Substitutions in an antibody Fv against a PLAT domain-containing protein

The target was a PLAT domain-containing protein from Candidatus Omnitrophota.

Target sequence: MSLKNQFSVDVINCFLNTAEFAEVITYAPEGQAAKDINAIVVRGRLEPGSEDQGRGLQNQAEIYIANDATEGVTSVDKKDDRITLNDIEGTSREARIIEVLHNDEGAWHLLLGW

Starting Fv, numbered sequentially along each chain: VH: EVQLVQSGAEVKKPGASVKVSCKASGYSFTGGIIYWVRQAPGQGLEWIGEIWFSSDRKNFNEKFKSRATLTVDTSTSTAYLELSSLRSEDTAVYYCARHEPRYYWGQGTLVTVSS VL: DIQMTQSPSSLSASVGDRVTITCKASQNIGNYLAWFQQKPGKAPKGLIRSANTLQSGVPSRFSGSGSGTDFTLTISSLQPEDFATYYCQQRQSIPQTFGQGTKVEIK

All structures and binding outcomes here came from computational prediction, and none was measured in an experiment.

The first mutant carried heavy T30G in CDR-H1, where the threonine had hydrogen-bonded to the backbone of target S92. It was predicted to boost binding greatly and became the template. The glycine only grazed target T91 and S92, but the backbone of heavy G31 now bonded to S92, and heavy W52 reached target T84. Light Y32 lost contact with target I37. Removing the branched side chain may have let the loop settle against the target strand.

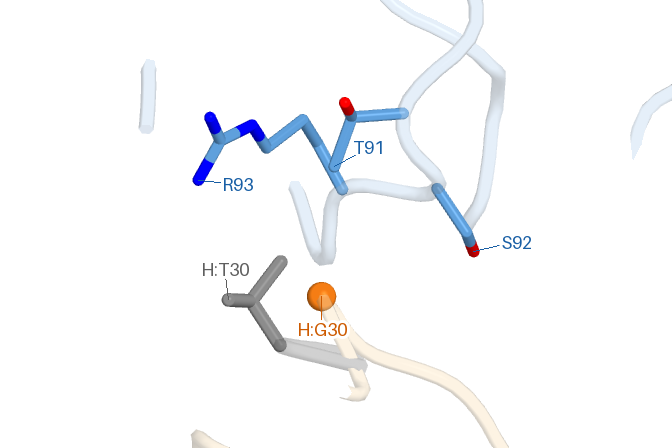
Heavy T30G near target T91, S92 and R93, with the old side chain in gray, the new one in orange and target residues in blue. Throughout, dashed lines are the polar contacts of just the one model drawn; some don't hold up in repeat predictions, and the text doesn't count them.

Light N31K in CDR-L1 was paired with light I94L in CDR-L3. The asparagine had made no stable contact, while the isoleucine had rested on target Q32 and A33. This mutant was superior by the score, and both substitutions entered the template. The lysine formed a salt bridge with target E71, and the leucine kept the isoleucine's partners. The new charge pair was a plausible cause, although neither substitution was tested alone.

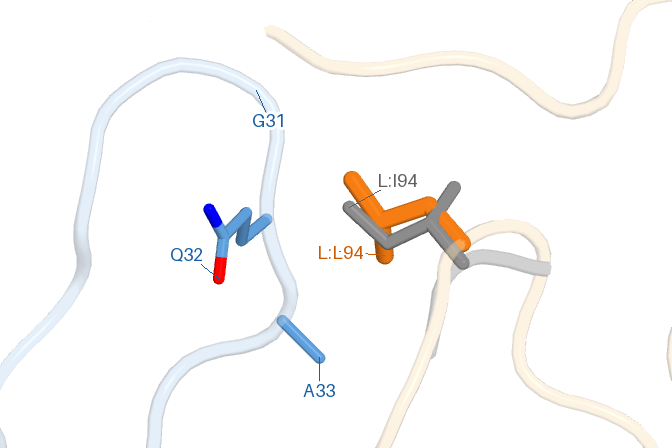
Light I94L beside target G31, Q32 and A33.

Light L94F put an aromatic ring where the leucine had met target Q32 and A33. Predicted binding was essentially unchanged, so the leucine stayed. The phenylalanine also touched target G31, and hydrogen bonds appeared from heavy H99 to target T26 and from heavy Y103 to target D36. This target loop apparently had room for a larger side chain without rewarding it.

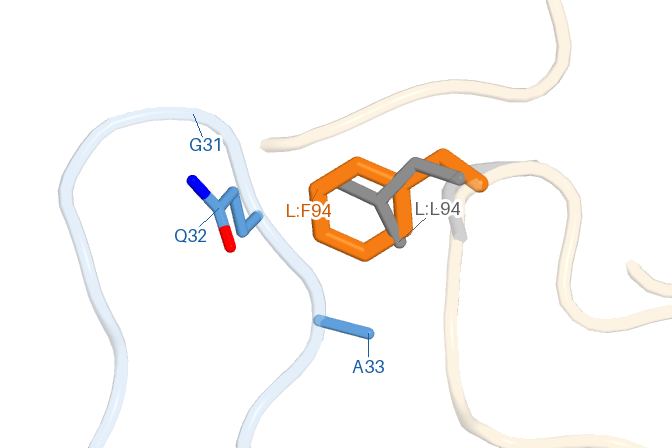
Light L94F beside target G31, Q32 and A33.

The next mutant combined heavy Y35M in CDR-H1 with heavy H99T in CDR-H3. The tyrosine had only brushed target A34, whereas the histidine had lain against target T26 and D36 and hydrogen-bonded to D36. The pair was expected to hurt badly and was dropped. The complex could not be modelled with confidence. Threonine may have been too short to replace the histidine, or the tyrosine may have been supporting the surrounding loops.

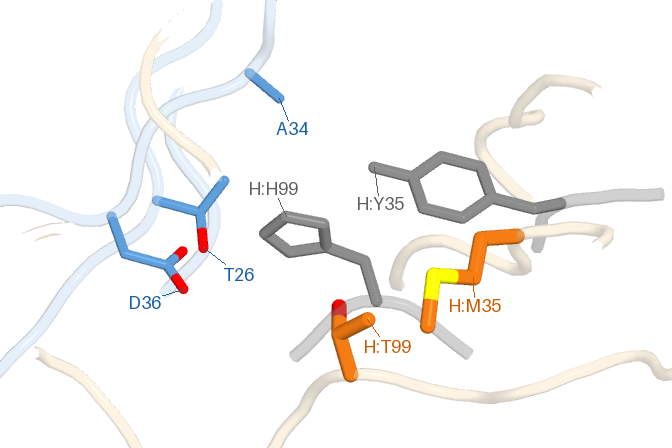
Heavy H99T and Y35M with target T26, A34 and D36.

Light Q92N shortened a CDR-L3 residue whose backbone had hydrogen-bonded to target K35. The mutant was about level with the template by the score and was not kept. The asparagine made only glancing contact with target A33 and K35, suggesting that the lost bond had contributed little.

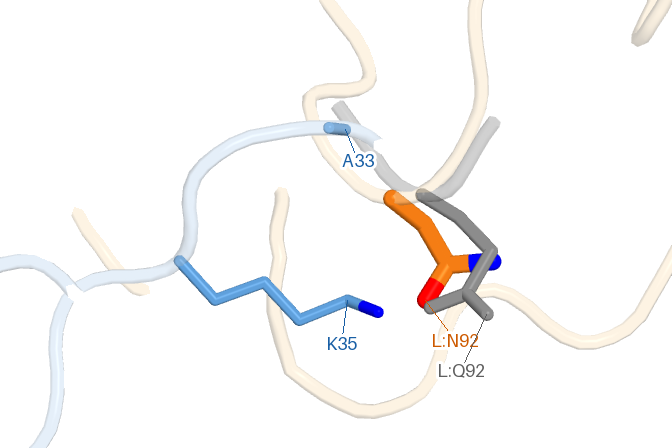
Light Q92N near target A33 and K35.

Heavy S54N and S55R replaced neighbouring serines in CDR-H2. Both had bonded to target E94 through their backbones, and heavy S55 had done so through its side chain too. The mutant was predicted to diminish binding sharply and was discarded. No reliable pose emerged. Although arginine can pair with glutamate, its bulk may have disrupted a loop that fitted closely around E94.

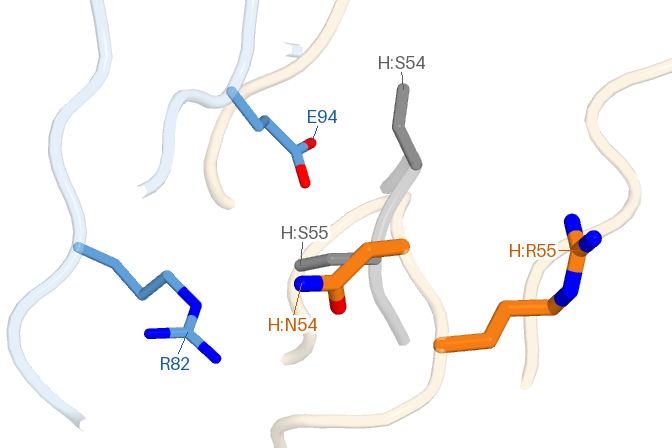
Heavy S55R and S54N with target R82 and E94, the mutant laid onto the template's pose.

Heavy S54N was then combined with heavy R57N, also in CDR-H2. The serine had contacted target E94, and the arginine had bonded to the backbone of target D80 while lying against target R82, despite their like charges. This mutant was inferior by the score and was set aside. Heavy N54 kept the E94 contacts, but heavy N57 had no lasting partner, so losing the arginine's reach was the likelier cause. That a pose survived with N54 also pointed to S55R as the main problem in the preceding mutant.

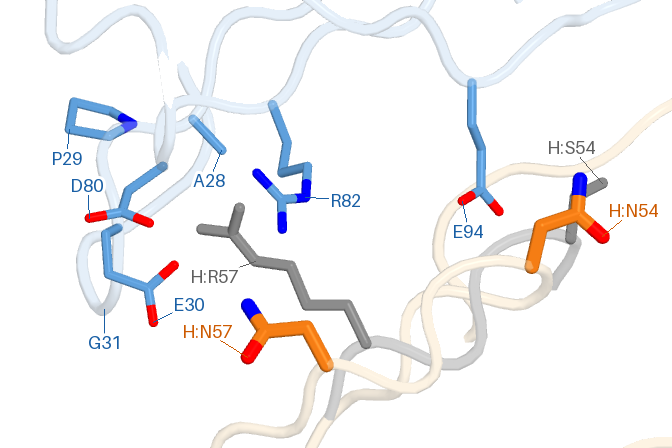
Heavy R57N and S54N with target A28, P29, E30, G31, D80, R82 and E94.

Light S50F in CDR-L2 came with light L94T. The serine had scarcely reached target D36, and the leucine had rested on target Q32 and A33. Together they were expected neither to help nor to hurt, and the template stood. The phenylalanine lay against target I37, N38 and E71, and the threonine bonded to the backbone of target A33. Heavy I33, W47 and E50 gained contacts, but light Y32 lost its bond to target T70. Gains and losses may have cancelled.

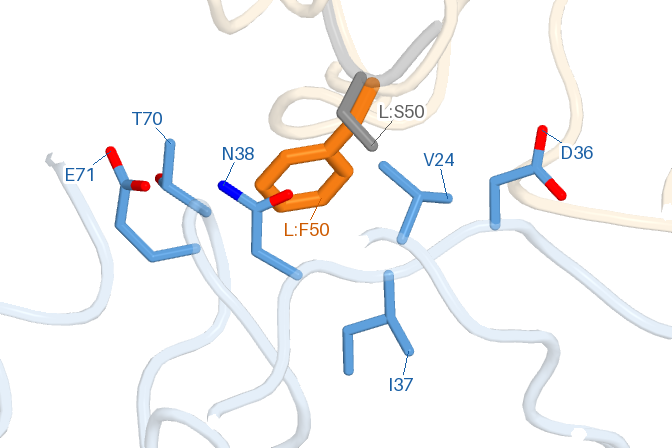
Light S50F with target V24, D36, I37, N38, T70 and E71, the template laid onto the mutant's pose.

Light G30N added a side chain at a CDR-L1 position that had lacked any stable contact. Predicted binding barely moved, and the glycine was retained. The asparagine touched target T70 and hydrogen-bonded to it. A bond at the edge of an interface often just replaces one to water, which could explain the flat result.

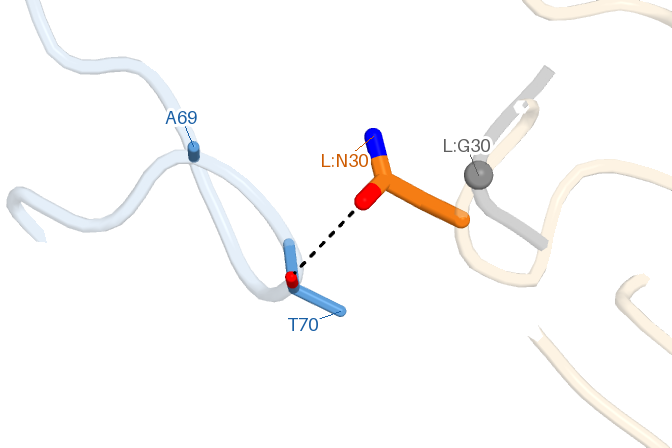
Light G30N near target A69 and T70.

Heavy S54I was tried with light Y32W in CDR-L1. The serine had touched target E94 and bonded to it through its backbone, while the tyrosine had rested on target K35 and bonded to the backbone of target T70. The pair was predicted to boost binding and was carried into the template. The isoleucine preserved the E94 contacts. The tryptophan gave up the T70 bond but spread across target K35, D36 and I37, and heavy H99 gained contact with target A34. The larger ring probably covered this strand better, though the credit could not be divided.

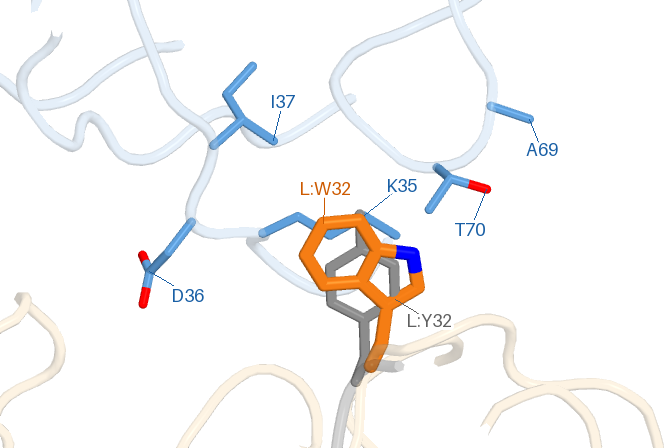
Light Y32W with target K35, D36, I37, A69 and T70.

Heavy G30E restored a side chain where the glycine had grazed target T91 and S92. By the score it was comparable to the template, which remained unchanged. The glutamate leaned on T91 and formed a salt bridge within the binder, to heavy R57. Glycine was thus not essential, and the earlier gain may have come mainly from removing threonine.

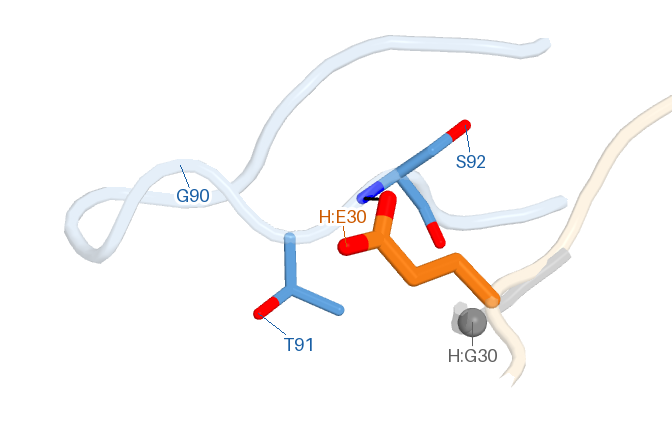
Heavy G30E near target G90, T91 and S92.

Heavy I33V in CDR-H1 accompanied heavy R57T. The isoleucine had lightly touched target T26 and A34, and the arginine had engaged target D80 and R82. The combination was expected to hurt and was not adopted. The valine had no stable contact, the threonine hardly reached R82, and heavy W52 lost target T84. New bonds from heavy G30 and R98 to target S92 apparently did not make up for the shorter side chains.

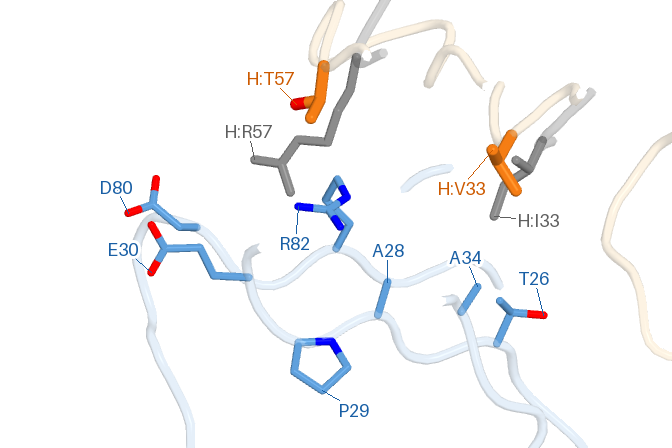
Heavy R57T and I33V with target T26, A28, P29, E30, A34, D80 and R82.

Another mutant joined heavy E100L in CDR-H3 to light S50Y. The glutamate had only brushed target T26, and the serine had only brushed target D36. It was far inferior by the score and was rejected. Yet the leucine lay against target V24, I25 and T26, and the tyrosine bonded to target T70 and E71. Meanwhile heavy H99, light Q92 and light L94 lost contacts with target A34, K35 and G31, respectively. The added bulk may have shifted the Fv, but the contacts did not explain so large a drop.

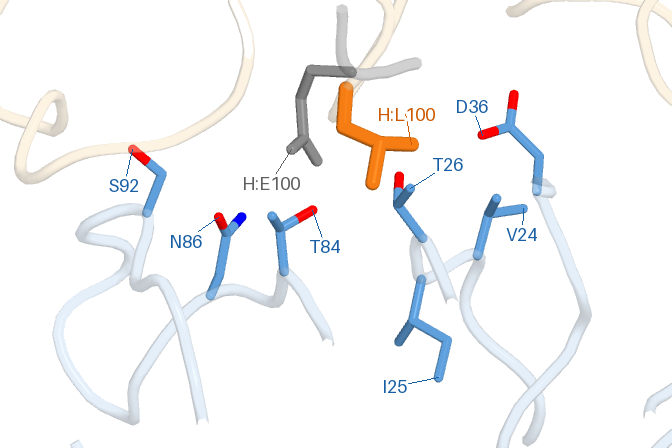
Heavy E100L with target V24, I25, T26, D36, T84, N86 and S92.

Heavy R57Y and E100N replaced the arginine that met target D80 and R82 and the glutamate at the fringe of target T26. They were predicted to diminish binding and were left out. The tyrosine still rested on R82 but made no bond to D80. The asparagine bonded to T26, while heavy H99 lost its packing on target T26 and A34. Either the missing D80 bond or the disturbed histidine could have been responsible.

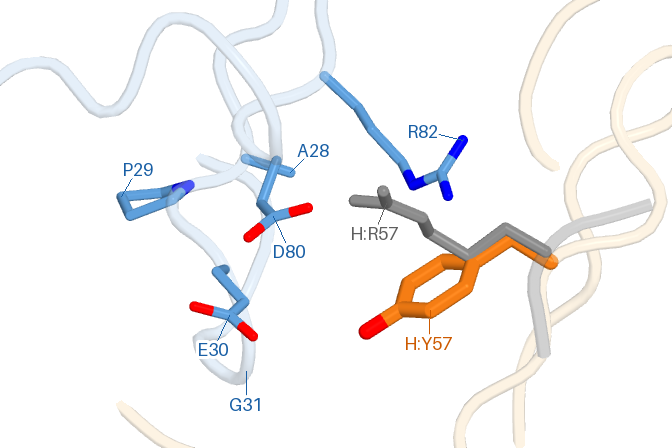
Heavy R57Y with target A28, P29, E30, G31, D80 and R82.

Heavy R57Q was paired with heavy H99R. The arginine had bonded to target D80 and lain on R82, and the histidine had touched target T26 and A34 and bonded to D36. This mutant was inferior by the score, so the template was kept. Heavy R99 formed a salt bridge with D36 and bonded to the backbone of A34, but left T26. The glutamine only skimmed R82. Every replacement of heavy R57 had lost the D80 bond and fared worse, suggesting that it mattered, though each had come with a second substitution.

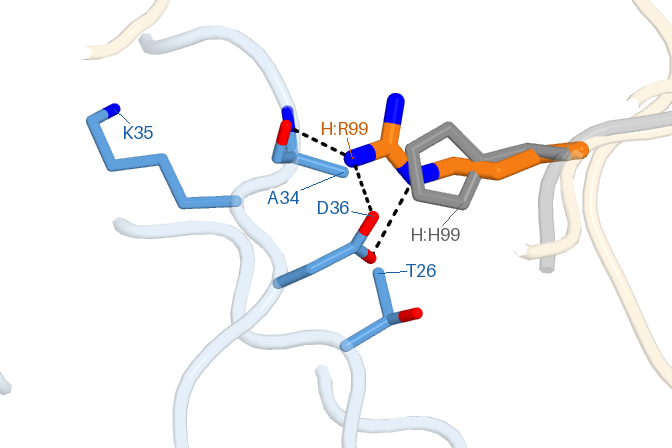
Heavy H99R with target T26, A34, K35 and D36.

Heavy G31R in CDR-H1 and F53L in CDR-H2 altered residues whose backbones had bonded to target S92 and E94, respectively. The mutant was expected to hurt severely and was not retained. The arginine touched S92 without those bonds, and the leucine had no stable contact. Heavy G32 and I54 also lost their bonds to E94, and heavy W52 lost target T84. A side chain in place of the glycine, or the loss of the supporting ring, probably pulled both loops out of position.

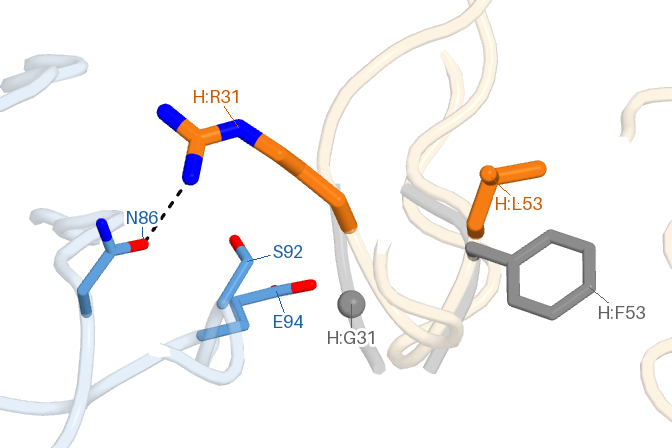
Heavy G31R and F53L with target N86, S92 and E94.

Heavy I54S, a reversion, was combined with light Q96L in CDR-L3. The isoleucine had contacted target E94, and the glutamine had rested on target A33. Predicted binding stayed about the same, as did the template. The serine kept the E94 contacts, while the leucine only grazed A33. Heavy position 54 therefore seemed to act mainly through its backbone, hinting that light Y32W had supplied the earlier gain.

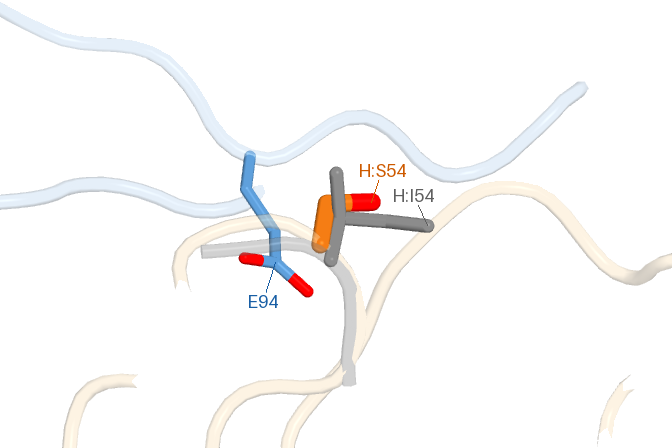
Heavy I54S beside target E94.

Heavy G32A in CDR-H1 was tested with light K31F. The glycine's backbone had bonded to target E94, and the lysine had touched target T70 and formed a salt bridge with E71. The pair was predicted to diminish binding and was not taken forward. The phenylalanine kept the T70 contact but could not pair with E71. Backbone bonds to E94 were lost at heavy positions 32, 53 and 54, suggesting that even a methyl group crowded this spot. Either loss could have accounted for the result.

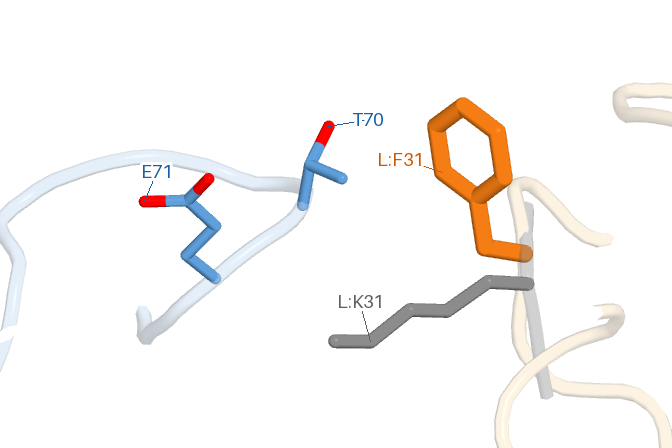
Light K31F beside target T70 and E71.

The best design carried heavy T30G and S54I with light N31K, Y32W and I94L. It was far superior to the starting Fv by the score, and its interface was modelled with confidence.

Final sequence: VH: EVQLVQSGAEVKKPGASVKVSCKASGYSFGGGIIYWVRQAPGQGLEWIGEIWFISDRKNFNEKFKSRATLTVDTSTSTAYLELSSLRSEDTAVYYCARHEPRYYWGQGTLVTVSS VL: DIQMTQSPSSLSASVGDRVTITCKASQNIGKWLAWFQQKPGKAPKGLIRSANTLQSGVPSRFSGSGSGTDFTLTISSLQPEDFATYYCQQRQSLPQTFGQGTKVEIK

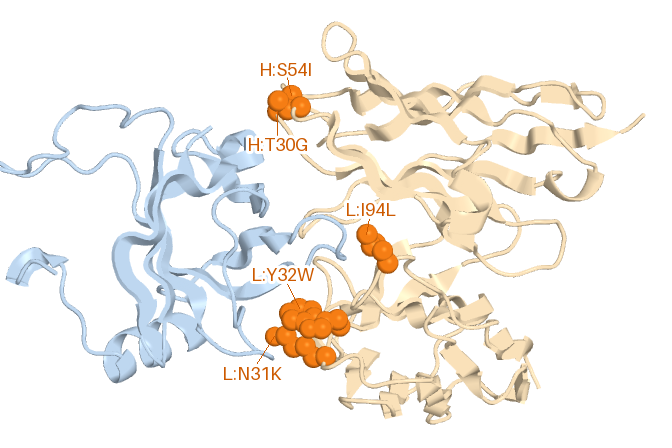
The whole final complex, with the target in pale blue, the binder in pale orange and side chains that differ from the start as orange spheres.

Overall, the predictions favored close backbone contact with target S92 and E94, made by heavy G31, G32 and F53 through S55. That fit seemed to call for glycines at heavy 31 and 32, the phenylalanine at 53 and a small hydrogen-bonding serine at 55. Glycine or glutamate suited heavy 30 better than threonine, and heavy 54 accepted serine or isoleucine. Nearby, the favored designs kept the broad ring of heavy W52 across target A28, R82, I83, T84 and E94, the long arginine at heavy 57 reaching the target D80 backbone, and heavy H99 spanning target T26, A34 and D36.

On the light chain, the predictions favored a positive charge at 31 facing target E71 and a large aromatic at 32 over target K35 to I37. Leucine or phenylalanine served equally at light 94, against the target loop from G31 to A33. The changes to avoid, all judged from paired substitutions, were added bulk at heavy 31, 32 or 55, replacement of heavy R57 or H99, and enlarged side chains at heavy 100 and light 50 together. Extra contacts at the rim did not by themselves improve predicted binding.